User: The target is a phosphoesterase from Proteinivoraceae.

Target sequence: MIVIPVFSDTHGFKETIKKCGEIAMGYDFFFHLGDNIKDALEIEGFCGKQGFKVVGNTDIGAKGDEKILLTIKGKRILLCHGHQFGVKSGLTRLSYYCEENGIDLAVFGHTHVSLITEINGVKYFNPGSAVLPRGGTIRSYGLISISDEGIWLEIKSL

Starting minibinder: SAAERERRRRRAEARARAHYERLLREARDGDVEIEMQELGGGRFIVIRRRRGTSEINLFDEDDPNQ

Backbone model:
């Protein structure tokens, strides 16, 4: 069983970034979905753990991956901020990409709304915003649990 | 035991190295960099960087395809 904390849309808020670092200390590595990618670097510095991180739409001019494709325990996992796929307007474009590329789990942010859903056998996971939740949701982060038998997803309050 | 943990770590490393060497032999247009890193905890990653996208395979002792 591998368990991965997931942070998104931290927007440079220092107290929240520190809290994310404290959480990440309990794990071997973490995901950060952008806005902003520099916040993931601060979390790495705080906790000493590897962050897998992507650029968000407000990371103008920043160097970094727009997408990461991870294979863990035979599961194919997409990390992206989600603006590339218009996720504020729904999951249609993201779902086409995922189905075309054999993705088991898509992990994205951008909307600031936590979400767990499944479309045609593909899991979609938004941990929400650690700082600025929208849509009546709360400040949150995610946990991804992966084993040979499957993927389990949880939204955690901050 | 420490010896048993080290044997498991070496197996994970060998699988990661085999994958890394395969990627080097099969390198294609658009590959910017291929690298292998130890992640800690007996885990290794192999990274294939392309423009705007990284592909990453994680290897540990619990890999089901032993």
């Amino acid at each position: 069983m591998i368990v991965i904390p997931v942070f998104s849309d931290t927007h440079g808020f220092k107290e929240t970034i520190k809290k994310c670092g404290e959480i990440a200390m309990g794990y071997d590595f973490f995901f950060h979905l952008g806005d902003n990618i520099k916040d993931a670097l601060e979390i790495e510095g705080f906790c000493g753990k590897q962050g897998f991180k992507v650029v968000g739409n407000t990371d103008i001019g920043a160097k970094g991956d727009e997408k990461i494709l991870l294979t863990i325990k035979g599961k194919r996992i997409l990390l992206c901020h989600g603006h590339q796929f218009g996720v504020k307007s729904g999951l249609t474009r993201l779902s086409y990409y995922c189905e075309e590329n054999g993705i088991d789990l898509a992990v994205f942010g951008h909307t600031h709304v936590s979400l767990i859903t499944e479309i045609n056998g593909v899991k979609y996971f938004n941990p929400g915003s650690a700082v600025l939740p929208r849509g009546g949701t709360i400040r949150s982060y995610g946990l991804i649990s992966i084993s040979d038998e499957g993927i389990w997803l949880e939204i955690k309050s901050l | 035991s420490a010896a048993e943990r080290e044997r498991r770590r070496r197996r994970a490393e060998a699988r990661a190295r085999a994958h890394y060497e395969r990627l080097l032999r099969e390198a294609r247009d658009g590959d910017v960099e291929i690298e292998m890193q130890e992640l800690g905890g007996g885990r290794f990653i192999v990274i294939r960087r392309r423009r705007g996208t990284s592909e990453i395979n994680l290897f540990d002792e619990d890999d089901p395809n032993q």

Advisor: All structures and binding changes here are computed by a model that evaluates predicted interfaces; none is measured.

User: What does Arg43→Val/Ser54→Asn/Glu55→Trp/Asp63→Tyr do to the binder?

Advisor: It underperforms the starting design by a wide margin in silico. Originally, binder Arg43 forms a salt bridge with target Asp28, Ser54 hydrogen-bonds to target Asp65, and Glu55 rests against target Leu69. The mutant cannot be placed reliably, so its contacts are unknown.

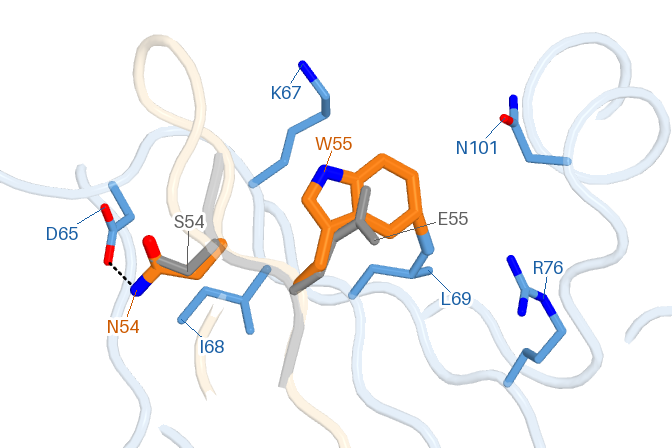
Ser54→Asn/Glu55→Trp near target Asp65 and Leu69, with old side chains gray, new ones orange and target residues blue. Dashes in these pictures mark polar contacts in a single prediction; a bond that most other predictions lack is treated as absent in the text.

User: And Gly30→Pro/Gly40→Ala/Arg43→Asn/Asn57→Gln?

Advisor: This design outperforms the start in silico and becomes the running best. Ala40 meets target Asp28 and Lys49, where glycine makes no lasting contact, and the longer Gln57 settles against target Thr71. Asn43 replaces the salt bridge to target Asp28 with a hydrogen bond, binder Asp60 gains contact with target Ile2, and Pro30 stays off the interface. The added packing may help, though no mutation is isolated.

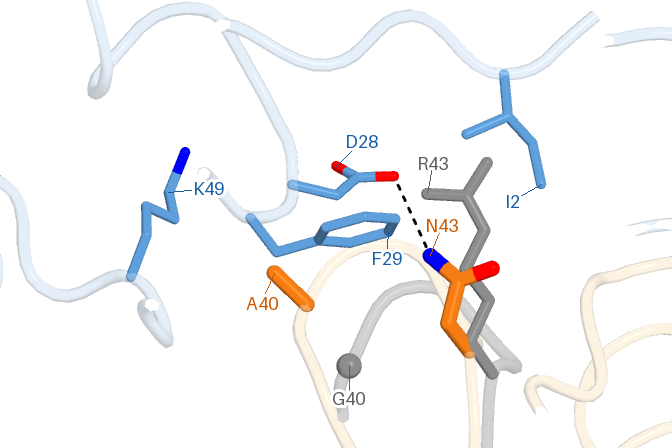
Arg43→Asn/Gly40→Ala beside target Asp28 and Lys49.

User: Building on that, how does Leu39→Glu/Ala40→Trp/Thr53→Val/Ile56→Tyr fare?

Advisor: In silico, it greatly underperforms the running best. Leu39 lies against target Phe29, Gln50 and Phe52, whereas glutamate only grazes Gln50. Trp40 reaches both rings, but binder Ile45 and Leu58 lose their contacts with them. Val53 gives up a hydrogen bond to target Lys67, while Tyr56 keeps isoleucine's partners. Disrupted hydrophobic packing is a plausible cause.

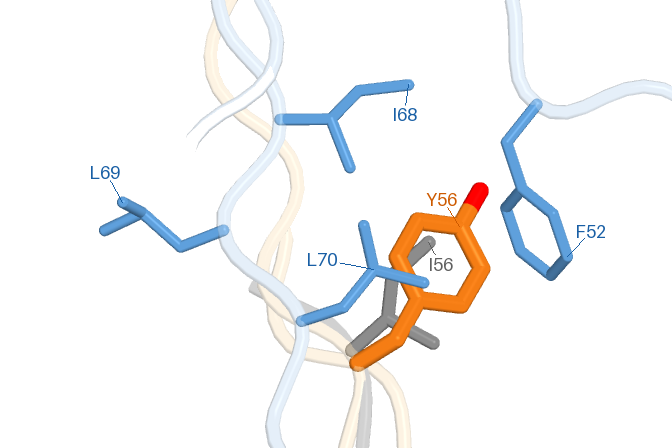
Ile56→Tyr among target Phe52, Ile68 and Leu70.

User: What about Leu39→Arg/Asn43→Asp/Ile45→Phe/Leu58→Val?

Advisor: It underperforms heavily in silico. Arg39 leaves the target's aromatic patch for a salt bridge with target Asp28, and Asp43 loses its hydrogen bond there, perhaps through charge repulsion. Phe45 contacts target Phe29 instead of Phe52, and the shorter Val58 no longer reaches Phe29. The binder shifts, and its Gly52 loses both backbone partners.

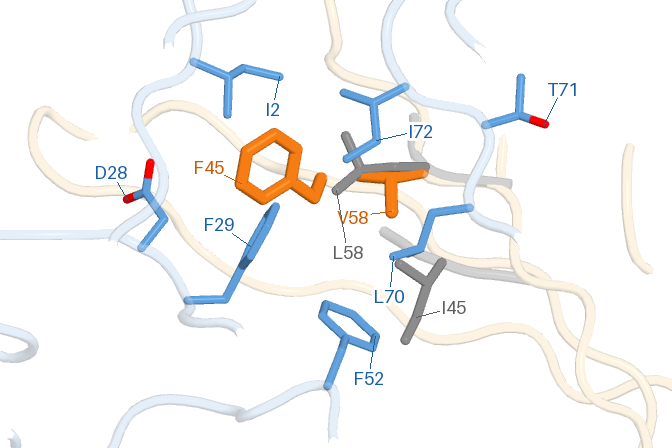
Leu58→Val/Ile45→Phe with target Phe29, Phe52 and Ile72.

User: How does Gly52→Leu/Ile56→Thr compare?

Advisor: The pair underperforms the running best in silico. Ile56 nestles among target Phe52, Ile68 and Leu70 while its backbone pairs with target Leu69 and Thr71. The smaller, polar threonine holds no stable contact, and the binder docks differently, with Leu52 bonding to the backbone of target Gly64. This suggests a lost hydrophobic anchor.

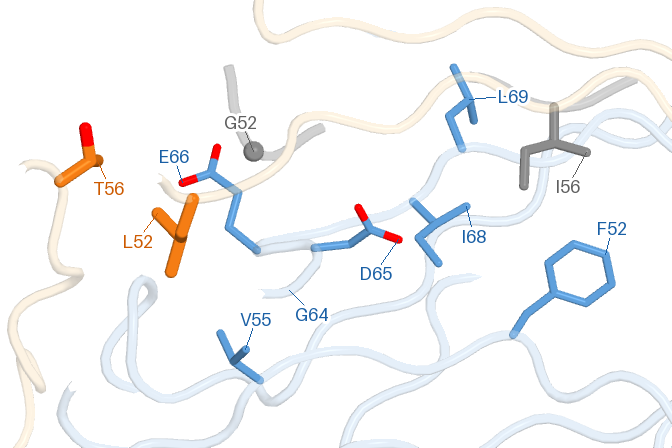
Gly52→Leu/Ile56→Thr with target Phe52, Gly64, Glu66 and Ile68.

User: What happens with Gln37→His/Leu39→Val/Asn43→Asp/Asp60→Tyr?

Advisor: This design strongly underperforms in silico, and its placement is too uncertain to read contacts from. It shortens Leu39, removes the charge that pairs Asp60 with target Lys73, and puts an acid where Asn43 bonds to target Asp28. Any of these could contribute.

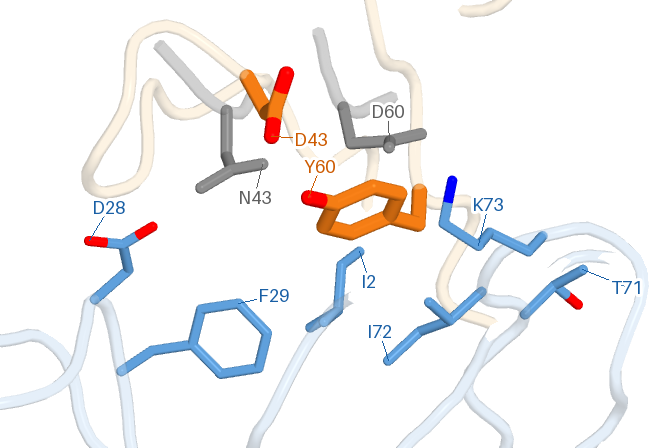
Asp60→Tyr/Asn43→Asp, overlaid on the earlier design's pose, near target Asp28 and Lys73.

User: And Ser54→Met/Leu58→Val?

Advisor: It underperforms by a large margin in silico. Methionine touches target Asp65 and Ile68 but lacks the hydroxyl that bonds serine to Asp65. Backbone bonds to target Glu66 and Lys67 disappear, and Val58 loses target Phe29. A new salt bridge from binder Arg49 to target Asp65 apparently cannot compensate.

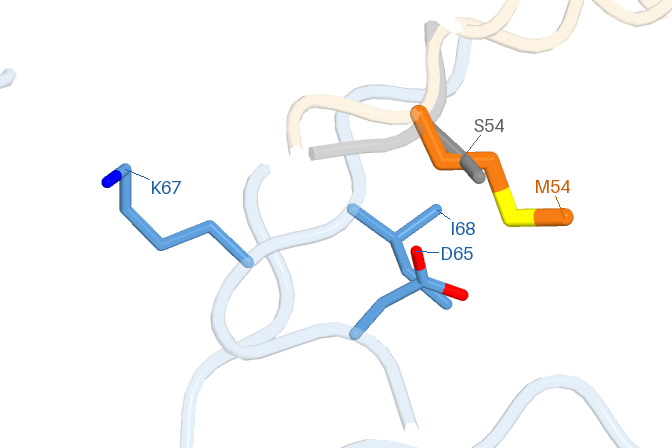
Ser54→Met beside target Asp65, Lys67 and Ile68.

User: What comes of Asn43→Tyr/Gly52→His/Gln57→His/Leu58→Glu?

Advisor: In silico, the combination underperforms severely. Glu58 keeps the backbone bond to target Thr71 but loses leucine's packing against target Phe29 and Ile72, a greasy surface ill suited to a charge. His52 loses the backbone bond to target Lys67, Tyr43 trades a hydrogen bond for packing, and His57 still meets target Thr71.

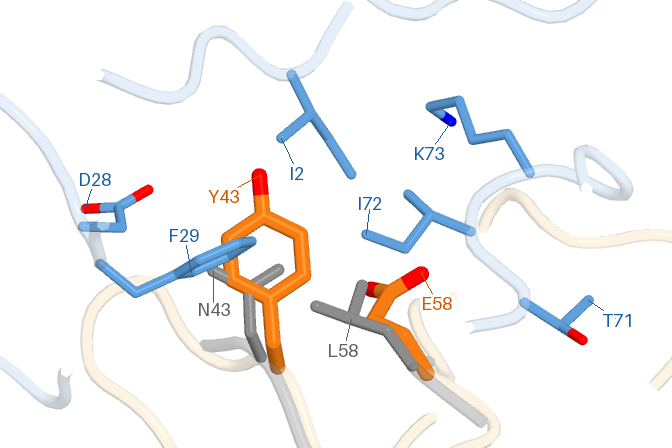
Leu58→Glu/Asn43→Tyr with target Asp28, Phe29 and Ile72.

User: How about Arg10→Gln/His19→Leu/Glu33→Val/Gln57→Ile?

Advisor: It roughly matches the running best in silico and is not carried forward. Binder positions 10 and 19 in the helix and 33 in the first strand stay clear of the target. Ile57 only brushes target Thr71, while binder Arg49 gains a salt bridge to target Asp65. Glutamine's packing may be dispensable, or the changes may offset one another.

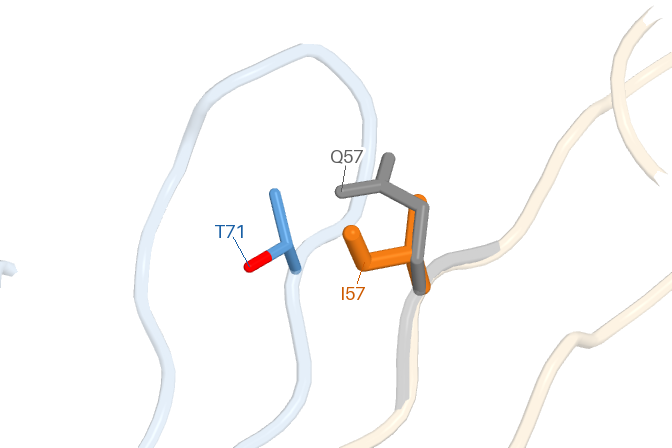
Gln57→Ile next to target Thr71.

User: What does Ala40→Ser/Leu58→Asn do?

Advisor: This pair greatly underperforms in silico. Asn58 retains target Thr71 and Ile72 but loses Phe29, suggesting that a polar side chain of similar size cannot stand in for leucine. Ser40 keeps target Asp28 but loses Lys49, and binder Asn43 also drops its hydrogen bond, so the cost may be shared.

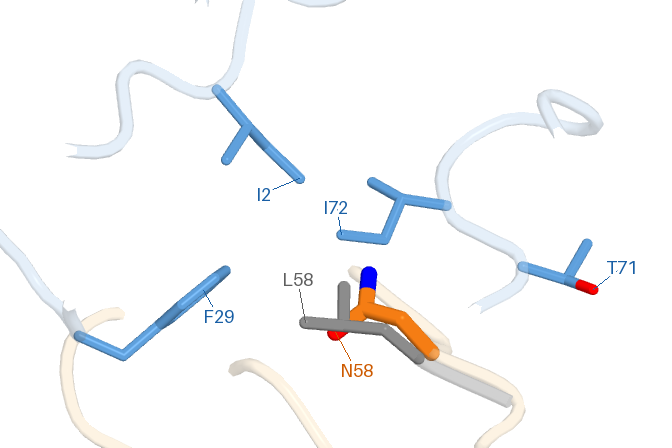
Leu58→Asn near target Phe29, Thr71 and Ile72.

User: And Ala40→Pro/Glu61→Tyr?

Advisor: The running best outperforms it in silico. Proline merely skims target Asp28 and Lys49, where alanine sits snugly, and binder Asn43 loses its bond to Asp28. Proline's restricted backbone may suit this strand poorly. Binder position 61 makes no lasting contact either way.

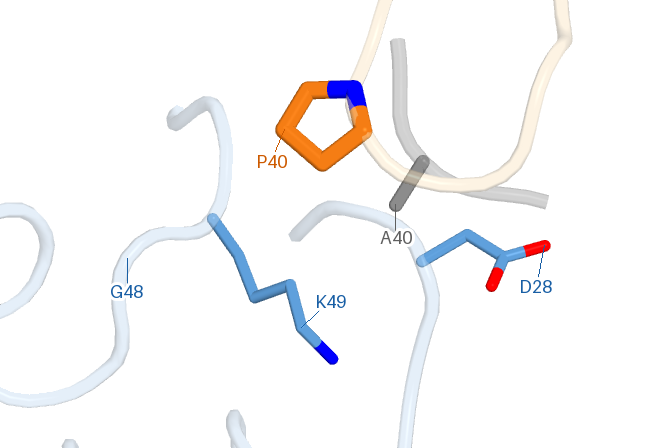
Ala40→Pro beside target Asp28, Gly48 and Lys49.

User: How does Thr53→Arg/Ser54→Trp/Ile56→Val/Asp60→Ile fare?

Advisor: It underperforms drastically in silico, and no dependable bound arrangement emerges. The mutations remove side chains that bond to target Lys67, Asp65 and Lys73 and trim the hydrophobic Ile56, but their effects cannot be separated.

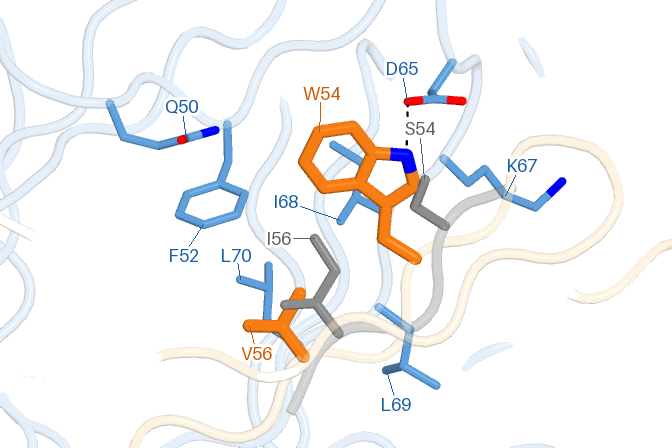
Ile56→Val/Ser54→Trp with target Phe52, Asp65 and Ile68.

User: What about Ala40→Asn/Ser54→Thr?

Advisor: In silico, this design underperforms the running best. Thr54 preserves the hydrogen bond to target Asp65, yet both it and binder Thr53 lose their bonds to target Lys67. Asn40 gains a bond to the backbone of target Asp28 but leaves Lys49. A hydroxyl alone may not suffice at binder position 54; small size may matter too.

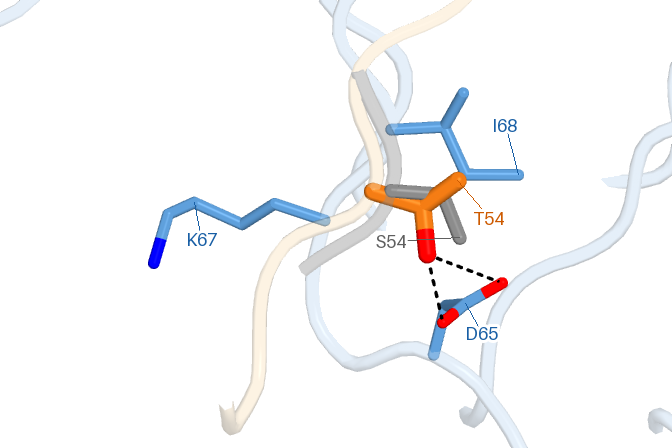
Ser54→Thr near target Asp65 and Lys67.

User: What happens with Leu39→Lys/Gly52→Asn/Ser54→Asn/Gln57→Val?

Advisor: It underperforms by a long way in silico. Lys39 abandons the target's phenylalanines for Asp28, Asn52 loses glycine's backbone pairing, and Asn54 no longer hydrogen-bonds to target Asp65 or Lys67. Val57 still meets target Thr71, but the binder shifts and its Ile45 leaves target Phe52. Both packing and strand pairing appear to suffer.

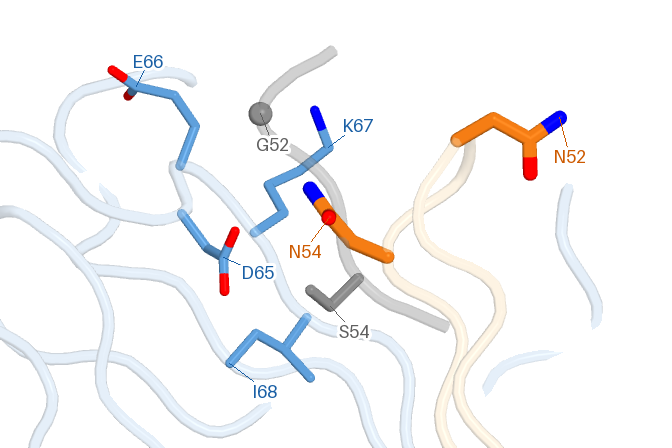
Ser54→Asn/Gly52→Asn along target Asp65, Glu66 and Lys67.

User: And Gly41→Arg/Gly52→Tyr/Ser54→Arg/Glu55→Ala?

Advisor: The running best far outperforms it in silico. The model finds no trustworthy placement, so there are no new contacts to explain the result. Bulky side chains replacing Gly52 and Ser54 might obstruct pairing with target Glu66, Lys67 and Leu69.

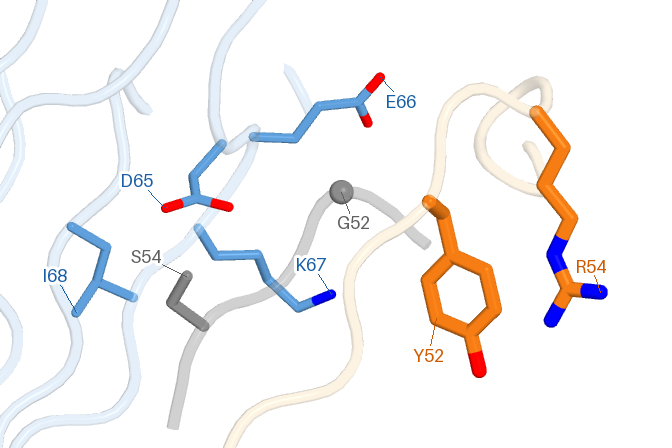
Gly52→Tyr/Ser54→Arg, overlaid on the earlier design's pose, near target Asp65, Glu66 and Lys67.

User: How does Ala40→Gly/Gly41→Ala/Ile45→Glu/Glu55→Thr compare?

Advisor: It underperforms sharply in silico. Glu45 still touches target Phe52 and adds a hydrogen bond to target Gln50, but replacing isoleucine with a carboxylate beside that ring is probably costly. Gly40 also loses alanine's packing, Thr55 has only a glancing contact with target Leu69, and position 41 remains marginal.

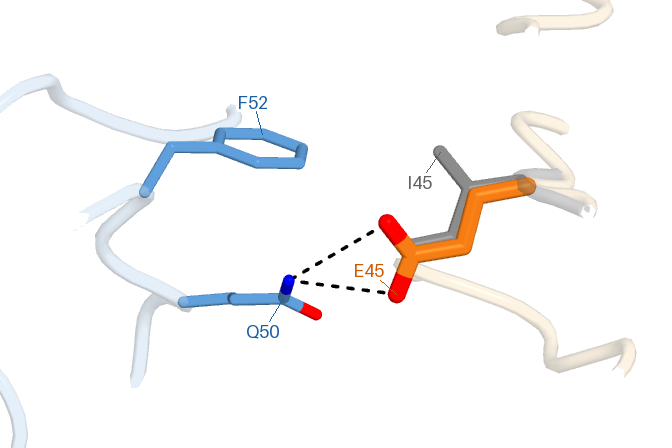
Ile45→Glu beside target Gln50 and Phe52.

User: What does Ala40→Val/Ile56→Gly do?

Advisor: In silico, it underperforms heavily. Gly56 has no side chain to set against target Phe52, Ile68 and Leu70, and its backbone pairing goes too. The binder adopts another pose, with Gly56 faintly touching target Asn57 and Ile60 and Val40 still against target Asp28. This fits an anchoring role for Ile56.

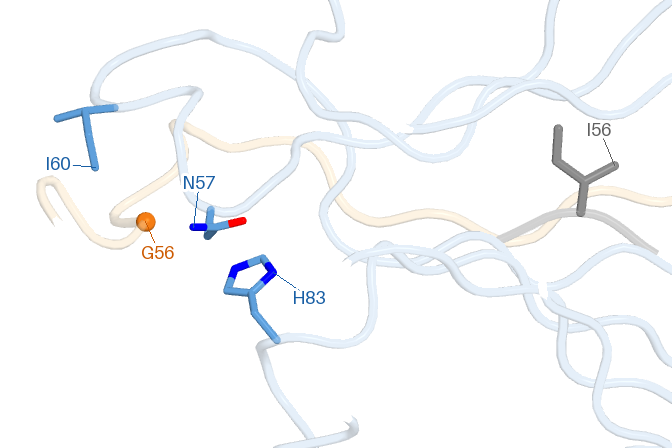
Ile56→Gly, with the old binder overlaid on the new pose, near target Asn57, Ile60 and His83.

User: What about Gln37→Arg/Thr53→Ile?

Advisor: It outperforms the running best in silico, and both mutations carry forward. The longer Arg37 hydrogen-bonds to target Gln50, which glutamine hardly reaches. Ile53 gives up threonine's bond to target Lys67, while binder Arg49 gains a salt bridge with target Asp65. The new polar contacts may outweigh the loss, although that bridge also appears in designs that do not improve.

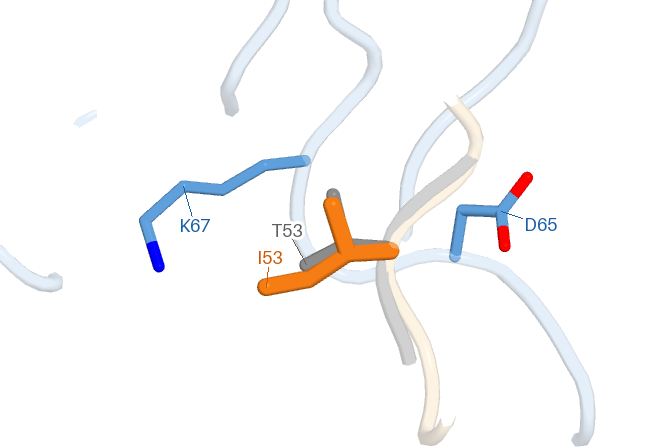
Thr53→Ile near target Asp65 and Lys67.

User: From there, how does Glu33→Val/Arg50→Lys/Glu55→Val/Glu61→Pro fare?

Advisor: This design outperforms the running best in silico and replaces it. The contacts do not explain why: binder positions 33, 50 and 61 stay off the target, Val55 touches target Leu69 less than glutamate does, and binder Asp63 approaches the like-charged target Asp148. Valine's preference for strands and proline's stiffening of a loop might stabilize the binder.

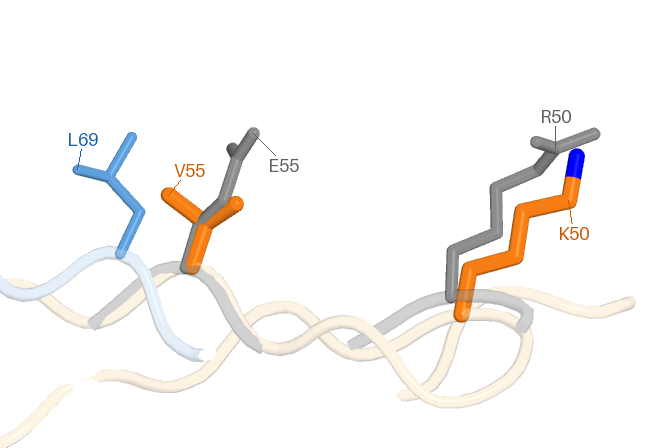
Glu55→Val/Arg50→Lys with target Leu69.

User: Which design is best overall?

Advisor: That last one, which far outperforms the start in silico. It carries Gly30→Pro/Glu33→Val/Gln37→Arg/Gly40→Ala/Arg43→Asn/Arg50→Lys/Thr53→Ile/Glu55→Val/Asn57→Gln/Glu61→Pro.

Final sequence: SAAERERRRRRAEARARAHYERLLREARDPDVVIEMRELAGGNFIVIRRKRGISVIQLFDPDDPNQ

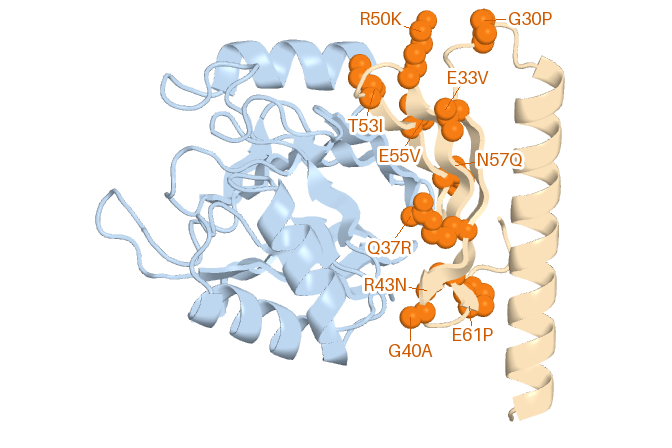
The final complex, with the target pale blue, the binder pale orange and side chains that differ from the start as orange spheres.

User: What does this target want from a binder?

Advisor: The predictions favor a binder whose backbone, at positions 52, 54, 56 and 58, pairs with target Glu66, Lys67, Leu69 and Thr71. That stretch does best with glycine at 52, a small serine bonding to target Asp65 at 54, isoleucine at 56 against target Phe52, Ile68 and Leu70, and leucine at 58 against target Phe29 and Ile72. Binder Leu39 and Ile45 complete the aliphatic cover over the target's two phenylalanines.

Around this core, the favored design sets a compact Ala40 against target Asp28 and Lys49 and supplies polar partners: Arg37 for target Gln50, Asn43 for target Asp28, Arg49 for target Asp65 and Asp60 for target Lys73. Binder positions 53, 55 and 57 seem more tolerant.

The predictions disfavor bulk at binder positions 52 and 54, charge at 39, 45 and 58, and smaller or more polar side chains at 56 and 58. Since every design combines mutations, these preferences are inferred from recurring patterns.